Reading an antibody interface with a DsbD-like domain

The target is a thiol:disulfide interchange protein DsbD N-terminal domain-containing protein from an Acidobacteriota bacterium: MRPFAAALIVLAPAAAMAISDHFAVSAAYVPPAKPRAAASVAVTFIANDPDVKINQEPAPRLKLDPEQSVLVDRQAPPAPLKGDSAGEPKYLDPSLPVAFPVALNPKAPKGEQPVKGTVTYFYCSKREGWCKKGSSEVAFTVAVP

The starting binder is an antibody Fv: VH: QVQLQESGPGLVAPSQSLSITCTVSGFSLTEYRVNWVRQPPGKGLEWLGMIGENGNTYYNSALKSRLSISKDNSKSQVFLKMNSLHTDDTARYYCAREDFDPLDYWGQGTTLTVSS VL: DIVLTQSPASLSASVGETVTITCRASGNIGIRIAWYQQKQGKSPQLLVYYVKFLEDGVPSRFSGSGSGTQYSLKINSLQPDDFGSYYCQHFVTTEWTFGGGTKLEIK

Computed backbone of the complex, before any changes:
């Protein structure tokens, strides 16, 4: 019986979900698909209320726990921008995760390593006309080869 | 709980230098920017400069030749230095945390008087 | 370098009135604006940022609007505790500036 060679997709275990009044927020480490490819932390938002949506601008931001040493943050630092506010806010597609670039720390211990962080995001209710800043803790594991 | 507290000399003679320390708690200087703002008596707010998470600095161009902002992440301290003081530098000096963009937490400020 | 011009420089209003303070920018600042309140003898406090976002604890009678180069802070149902100075600020370029301020006096 011939085994089929399939690309091995390493799935990190599901992280604990952080729940707010309006969203469940989770994160997962996405390893490089090939050697030298970029890694990321994929953040998923699950809305509890379909009328509440996450703004594209300002974009979500991930802050890794400063005490962890497993991942190196590769997000561009926030820079002053010439913003454009053409009136109507634009929202994220909730079916797509938000990817935050990272790299493994070369000195990270091997094996399954817990990582925590905080996701900051901005969201509005179209029906009720309010906007709020959200902050959710996320936890996930990184399989360090 | 996020807190910022300024401490400085209070009274300084003209032509001397100012050094003010902002001591922060409840957040890390590696995660947030800190801004300096001053307010002369009876006047408005004037932005002086900022120091970023990675130590990059930006300054008010009118004051840039006299200003220096630095920090010590391990002591949770940000430092404002201003040389060649004038009486016009008399003001209340604030440090404030920047979370991405707006200044969400402010210290109580410290008064500097520049007088002979 | 972007200059913010606030108007009026001062105004008086009665409790219960609605007031509007404006901030005009010399260049496009998009959503990168904040409003601060400073009560006499106190530090400034963040009220509104990114045009419409209220800081936690700010009453809903405060609201922001605007785009491009023209922005407003509106205070509905003015209360005695609302007197003080109001400042706009942009954070678009590497040199930030405040507006000149608006002093709000309660009649």
């Amino acid at each position: 019986m011939r085994p089929f060679a399939a690309a091995l997709i390493v799935l990190a275990p599901a992280a604990a979900m952080a729940i707010s009044d309006h969203f469940a927020v989770s994160a997962a480490y996405v390893p490089p698909a090939k050697p030298r490819a970029a890694a990321s932390v994929a953040v998923t938002f699950i809305a509890n209320d379909p009328d509440v949506k996450i703004n594209q601008e300002p974009a979500p931001r991930l802050k890794l726990d400063p005490e962890q040493s497993v991942l190196v943050d590769r997000q561009a630092p926030p820079a002053p921008l010439k913003g454009d506010s053409a009136g109507e806010p634009k929202y994220l597609d909730p079916s797509l995760p938000v990817a935050f670039p990272v790299a493994l720390n070369p000195k990270a211990p091997k094996g399954e390593q817990p990582v925590k962080g905080t996701v900051t995001y901005f969201y509005c209710s179209k029906r009720e006309g309010w906007c709020k800043k959200g902050s959710s803790e996320v936890a996930f594991t990184v399989a360090v080869p | 709980q996020v807190q910022l507290q300024e401490s400085g000399p209070g009274l300084v003679a003209p032509s001397q230098s100012l050094s003010i320390t902002c001591t922060v708690s409840g957040f890390s200087l590696t995660e947030y920017r800190v801004n300096w703002v001053r307010q002369p008596p009876g006047k408005g707010l004037e932005w002086l400069g900022m120091i970023g998470e990675n130590g990059n600095t930006y300054y008010n161009s009118a004051l840039k030749s006299r200003l220096s902002i630095s920090k010590d992440n391990s002591k949770s301290q940000v430092f404002l230095k201003m040389n060649s003081l004038h009486t016009d530098d008399t003001a209340r000096y604030y440090c404030a945390r920047e979370d991405f963009d707006p200044l969400d937490y402010w210290g109580q400020g410290t008064t500097l008087t520049v007088s002979s | 370098d972007i200059v913010l011009t606030q108007s009026p420089a001062s105004l008086s209003a009665s409790v219960g009135e609605t007031v509007t303070i404006t901030c005009r920018a010399s260049g496009n600042i998009g959503i990168r604006i904040a409003w601060y309140q400073q009560k006499q003898g106190k530090s400034p406090q963040l009220l509104v940022y990114y045009v419409k976002f209220l800081e936690d604890g700010v009453p809903s009678r405060f609201s922001g609007s605007g785009s491009g180069t023209q922005y407003s802070l509106k205070i509905n149902s003015l209360q005695p505790d609302d007197f003080g100075s109001y400042y706009c600020q942009h954070f678009v370029t590497t040199e930030w500036t405040f507006g000149g301020g608006t002093k709000l006096e309660i009649k």

The site combines strands bearing Arg61, Lys63, Phe122, Cys124, Cys131, Lys132 and Lys133 with loops bearing Asn55, Glu57, Pro58, Pro66 and Leu81 through Ala86. Antibody residues are marked VH or VL and numbered sequentially along each chain; unmarked residues are the target's. All structures and outcomes here come from computational predictions of the interface, not from measurements. Each candidate is built on, and compared with, the best so far, called the working design.

The first candidate pairs VL N28D with VL F53W. VL Asn28, in CDR-L1, grazes Gly83, while VL Phe53, in CDR-L2, lies against Phe122, Cys124, Cys131 and Lys132. Predicted affinity falls, and the starting design stays. The model cannot place this candidate reliably, so its contacts are unknown. Tryptophan may be too bulky for the patch, but the added charge could also be responsible.

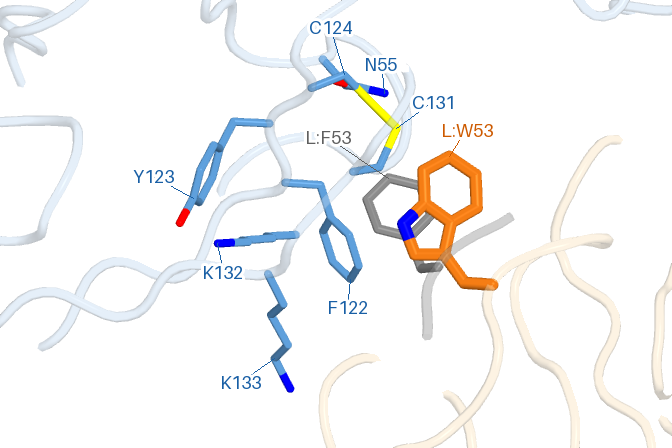
VL F53W beside Phe122, Cys124, Cys131 and Lys132, with the old side chain gray, the new one orange and target residues blue. Throughout, dashed lines are the polar contacts of just the one model drawn; a bond that most other predictions lack is treated as absent in the text.

Next come VH E53D, at a CDR-H2 position with no lasting target contact, and VL L54A, where the CDR-L2 leucine brushes Cys131. Predicted affinity rises, making this the working design. Neither shortened side chain gains a contact, but CDR-H3 changes partners. VH Asp101 takes over a salt bridge to Lys133 from VH Asp99, whose backbone now hydrogen-bonds to Arg61, and VH Phe100 leaves Arg61. The benefit seems indirect and cannot be assigned to either mutation.

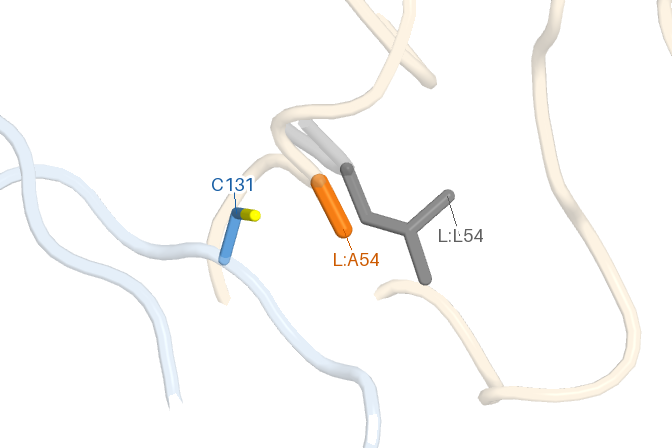
VL L54A beside Cys131.

VH L103M changes a CDR-H3 leucine that has no persistent contact with the target. The result is a rise in predicted affinity, and the mutation is kept. Methionine makes no such contact either. However, VH Asp99 trades a salt bridge with Lys63 for one with Lys133, and VL Ser67 settles against Ala86, while VL Arg32 loses a hydrogen bond to the Ala79 backbone. The more flexible side chain may subtly reposition the loop.

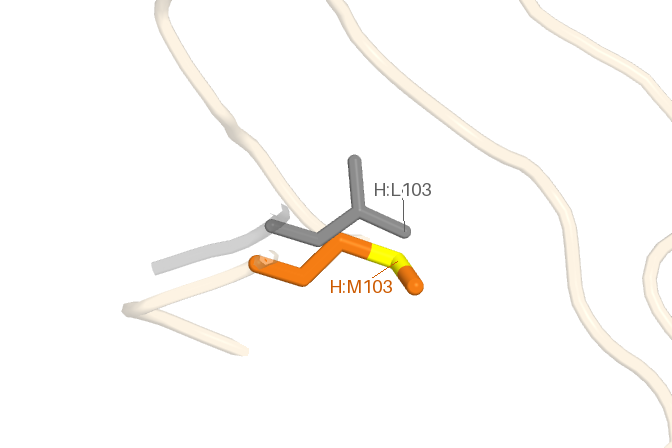
VH L103M, with no target residue close enough to draw.

VL A54V alters an alanine whose backbone now hydrogen-bonds to that of Cys131. Predicted affinity holds level, so alanine stays. Valine only skims Cys131, and the neighboring VL Lys52 stops packing against that cysteine. These lost contacts do not show in the outcome, suggesting that the position has some latitude.

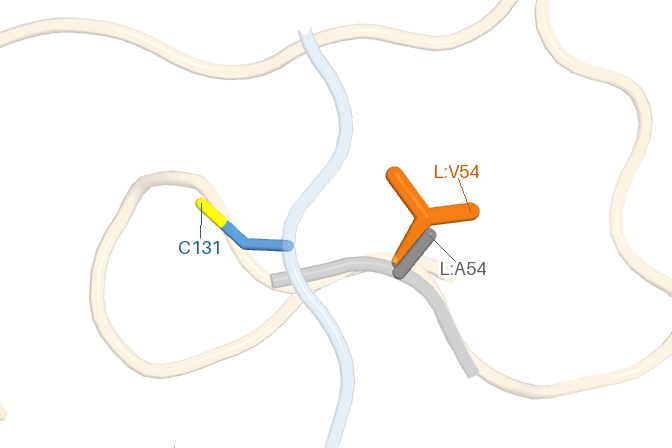
VL A54V next to Cys131.

VL Y50L, K52N and F53Q change CDR-L2 together. VL Tyr50 rests on Pro58 and Phe122, VL Lys52 on Cys131, and VL Phe53 on Pro58, Phe122, Cys124, Cys131 and Lys132. Predicted affinity falls steeply, and the candidate is dropped. No dependable binding arrangement emerges. Removing both aromatic rings probably uncovers the target's nonpolar patch, though the individual mutations cannot be separated.

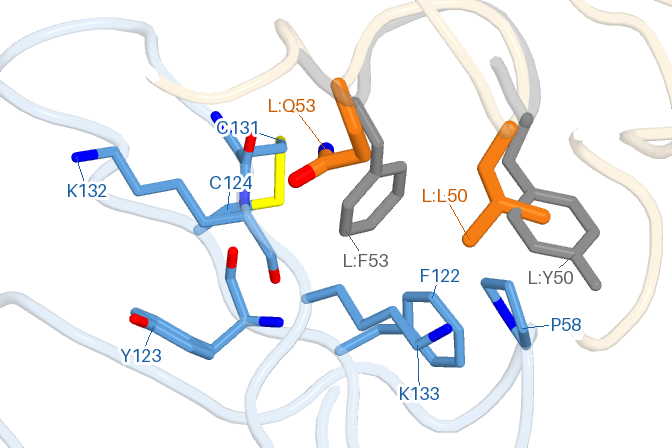
VL F53Q and Y50L, laid onto the earlier design's pose, near Pro58, Phe122, Cys124 and Cys131.

VH D99F replaces the CDR-H3 aspartate that forms a salt bridge with Lys133. A large fall in predicted affinity follows, so aspartate is retained. The phenylalanine only glances off Arg61. The VH Glu31 backbone bond to Lys63 and the VL Ser67 contact with Ala86 disappear, although VL Arg32 regains Ala79. A neutral ring cannot offset the nearby positive charges, which likely explains the cost.

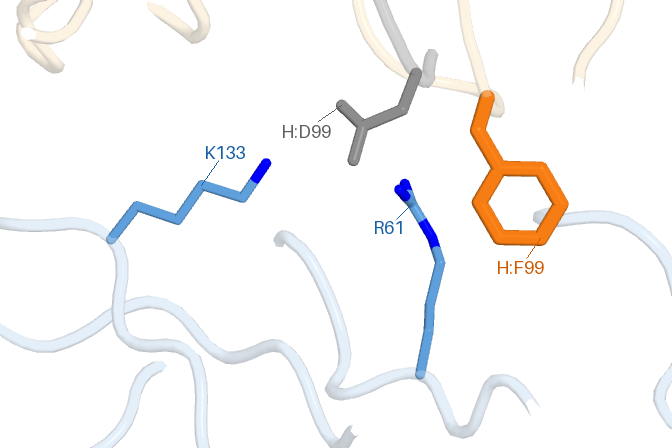
VH D99F near Arg61 and Lys133.

In CDR-L1, VL I29V, G30N and I31G arrive together. VL Ile29 brushes Leu81, and VL Gly30 brushes Leu81 and Asp84. VL Ile31 packs against Glu57 and Pro58, with its backbone hydrogen-bonded to Asp84. Predicted affinity falls sharply, and none is kept. The new valine and glycine have no stable contacts, and the asparagine just reaches Leu81, Gly83 and Asp84. The antibody shifts, with VH Asp99 moving from Lys133 to Lys63. Relocating a glycine may reshape the loop, but no single mutation can be blamed.

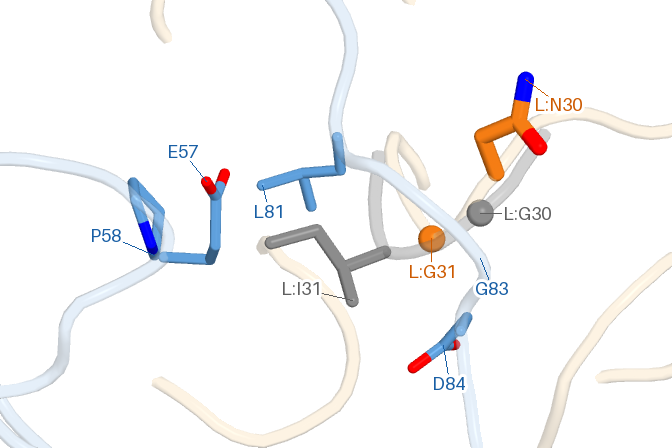
VL I31G and G30N near Glu57, Pro58, Leu81, Gly83 and Asp84.

VL N28G removes a side chain lightly touching Leu81, Gly83 and Asp84. Predicted affinity is essentially unchanged, and the working design stands. Glycine makes no regular contact, so the asparagine's light touches apparently contribute little.

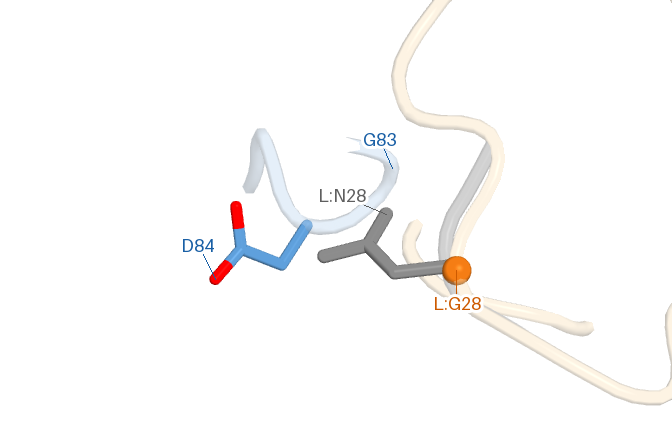
VL N28G near Gly83 and Asp84, with the old binder laid onto the new pose.

The next candidate combines VH N56G in CDR-H2, VH F100H in CDR-H3 and VL E55K in CDR-L2. None of the old residues consistently touches the target at this stage. Predicted affinity rises, and all three mutations enter the working design. The new residues also stay clear of the target, so contacts explain neither the gain nor which mutation supplies it.

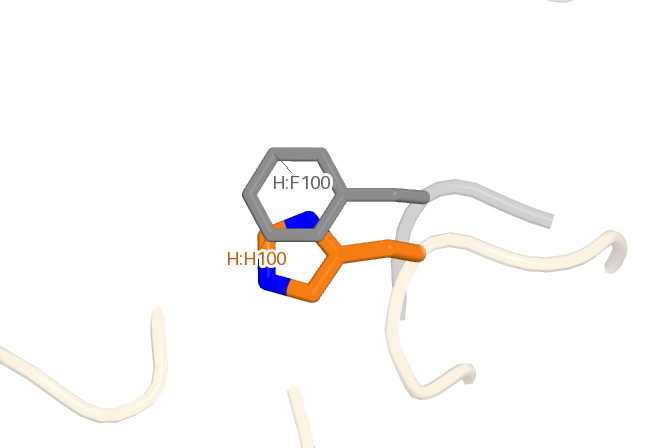
VH F100H, with no target residue within drawing range.

VH E31Q changes the CDR-H1 glutamate whose backbone bonds to Lys63, and VL I29Q changes the isoleucine grazing Leu81. Here predicted affinity falls, and both are set aside. VH Gln31 keeps the backbone bond and packs against Pro66, while VL Gln29 loses touch with Leu81. The cause could be lost negative charge near Lys63, lost hydrophobic character in CDR-L1, or both.

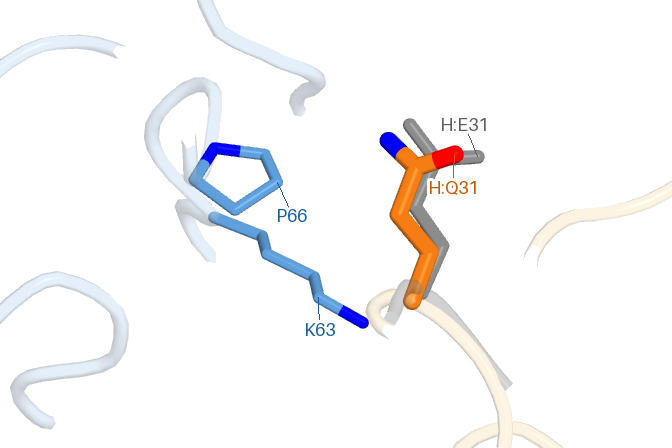
VH E31Q beside Lys63 and Pro66.

VL I31N replaces the isoleucine lying against Glu57 and Pro58. Predicted affinity scarcely moves, and isoleucine remains. Asparagine instead brushes Gly83 and Asp84. VH Asp101 gains packing against Lys133, while VH Glu31 loses its bond to Lys63. Either these changes balance or the isoleucine's packing matters little.

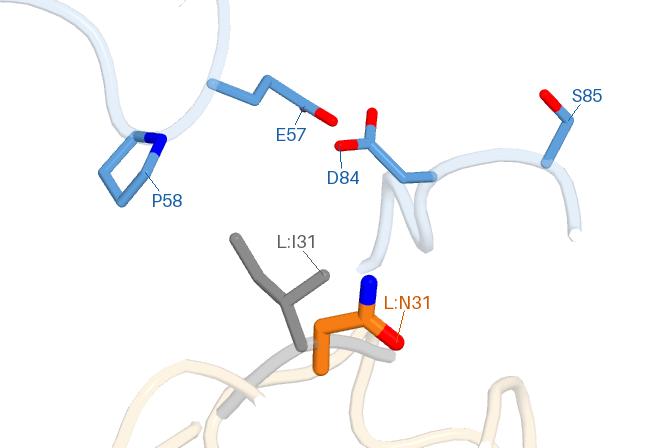
VL I31N among Glu57, Pro58, Asp84 and Ser85.

VL K55D reverses a charge in CDR-L2, and VL V92S makes a CDR-L3 residue polar. Neither old side chain holds a target contact in the working design. Predicted affinity stays about the same, and the pair is not adopted. The replacements make no firm contacts, and the VH Glu31 bond to Lys63 again lapses. This suggests that VL position 55 does not require a positive charge.

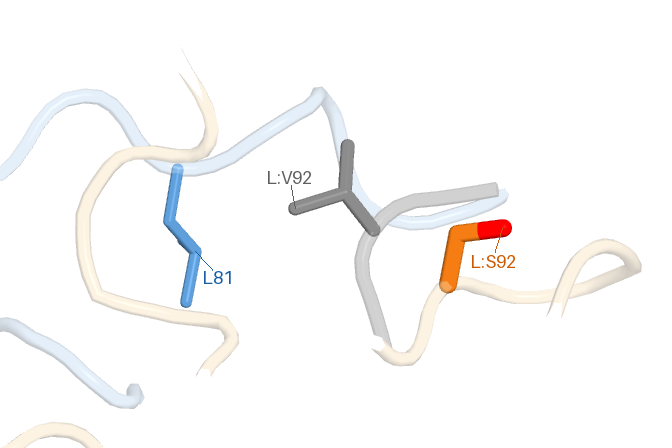
VL V92S near Leu81.

VL I29L swaps the isoleucine brushing Leu81 for its isomer. No real change in predicted affinity results, so isoleucine stays. Leucine touches Leu81 just as lightly, as expected of a side chain with the same size and hydrophobicity.

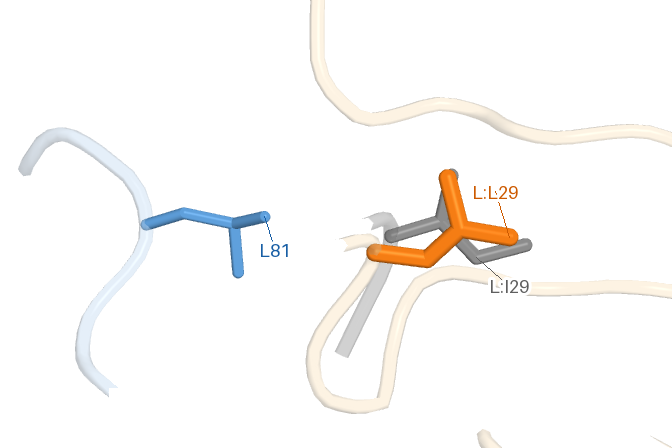
VL I29L beside Leu81.

VL I29K puts a positive charge in place of that same isoleucine near Leu81. Predicted affinity falls, and the working design is unchanged. Lysine loses the Leu81 contact. VH Glu31 gains salt bridges with Lys63 and Arg74, while VH Asp53 loses its own with Lys63. Taken with the leucine and glutamine candidates, this suggests that VL position 29 prefers a sizeable hydrophobic residue, perhaps to support the loop.

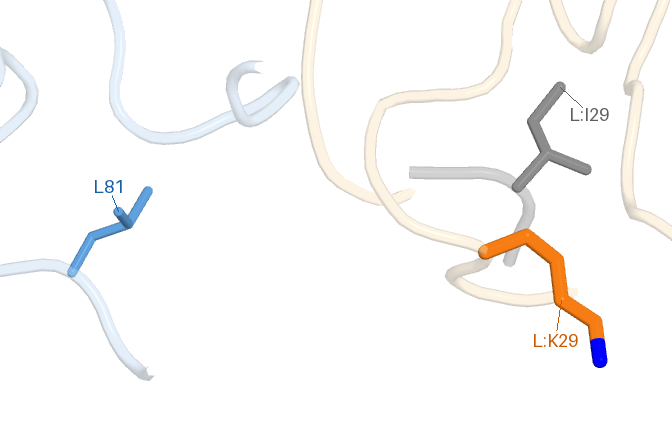
VL I29K near Leu81.

VL F53Y adds a hydroxyl to the ring lying on Pro58, Phe122, Cys124, Cys131 and Lys132. Predicted affinity falls a long way, and phenylalanine is kept. Tyrosine preserves that packing and even hydrogen-bonds to Asn55, but the backbone bond between VL Ala54 and Cys131 is lost. Valine at VL position 54 lost that bond harmlessly, so it is an incomplete explanation. The hydroxyl may be costly to bury or may nudge the ring out of its best fit.

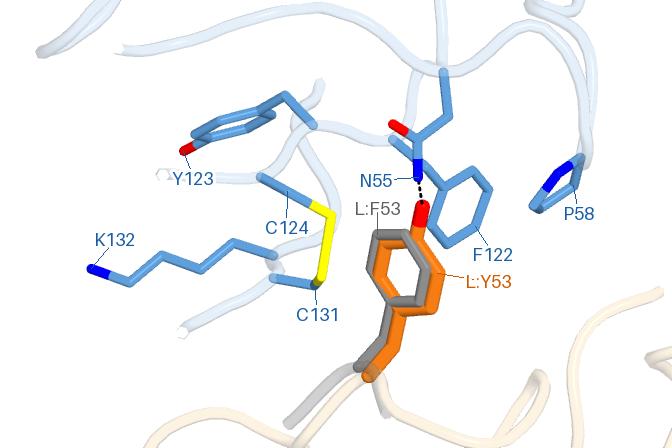
VL F53Y among Asn55, Pro58, Phe122, Cys124, Cys131 and Lys132.

The best design overall carries VH E53D, N56G, F100H and L103M with VL L54A and E55K: VH: QVQLQESGPGLVAPSQSLSITCTVSGFSLTEYRVNWVRQPPGKGLEWLGMIGDNGGTYYNSALKSRLSISKDNSKSQVFLKMNSLHTDDTARYYCAREDHDPMDYWGQGTTLTVSS VL: DIVLTQSPASLSASVGETVTITCRASGNIGIRIAWYQQKQGKSPQLLVYYVKFAKDGVPSRFSGSGSGTQYSLKINSLQPDDFGSYYCQHFVTTEWTFGGGTKLEIK

Its predicted affinity is far above the starting design's, although the modelled interface is only moderately confident.

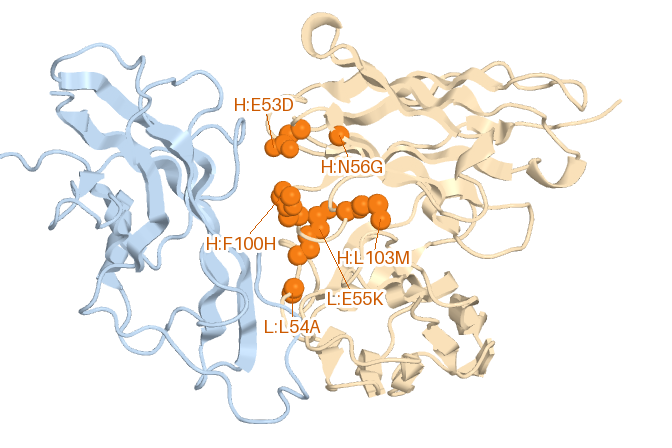
The final complex, with the target pale blue, the binder pale orange and side chains that differ from the start as orange spheres.

The predictions favor aromatic cover for the target's nonpolar patch around Pro58, Phe122, Cys124 and Cys131. Phenylalanine at VL position 53 fits best among the residues tried, with VL Tyr50 beside it and the VL Ala54 backbone bonded to Cys131. They also favor acidic partners for the basic strand residues: VH Asp99 meets Lys133, VH Asp101 meets Arg61 and Lys133, and VH Asp53 meets Lys63. Of these, only VH Asp99 is tested alone.

Near Leu81, isoleucine or leucine suits VL position 29, whereas VL positions 28 and 31 tolerate glycine and asparagine, respectively. The changes to avoid are adding a hydroxyl to VL Phe53, stripping the rings from CDR-L2, replacing VH Asp99 with a nonpolar ring, putting lysine at VL position 29 and remodelling the middle of CDR-L1 all at once. Positions outside direct contact also deserve attention, since every predicted gain here comes from mutating residues that touch the target lightly or not at all.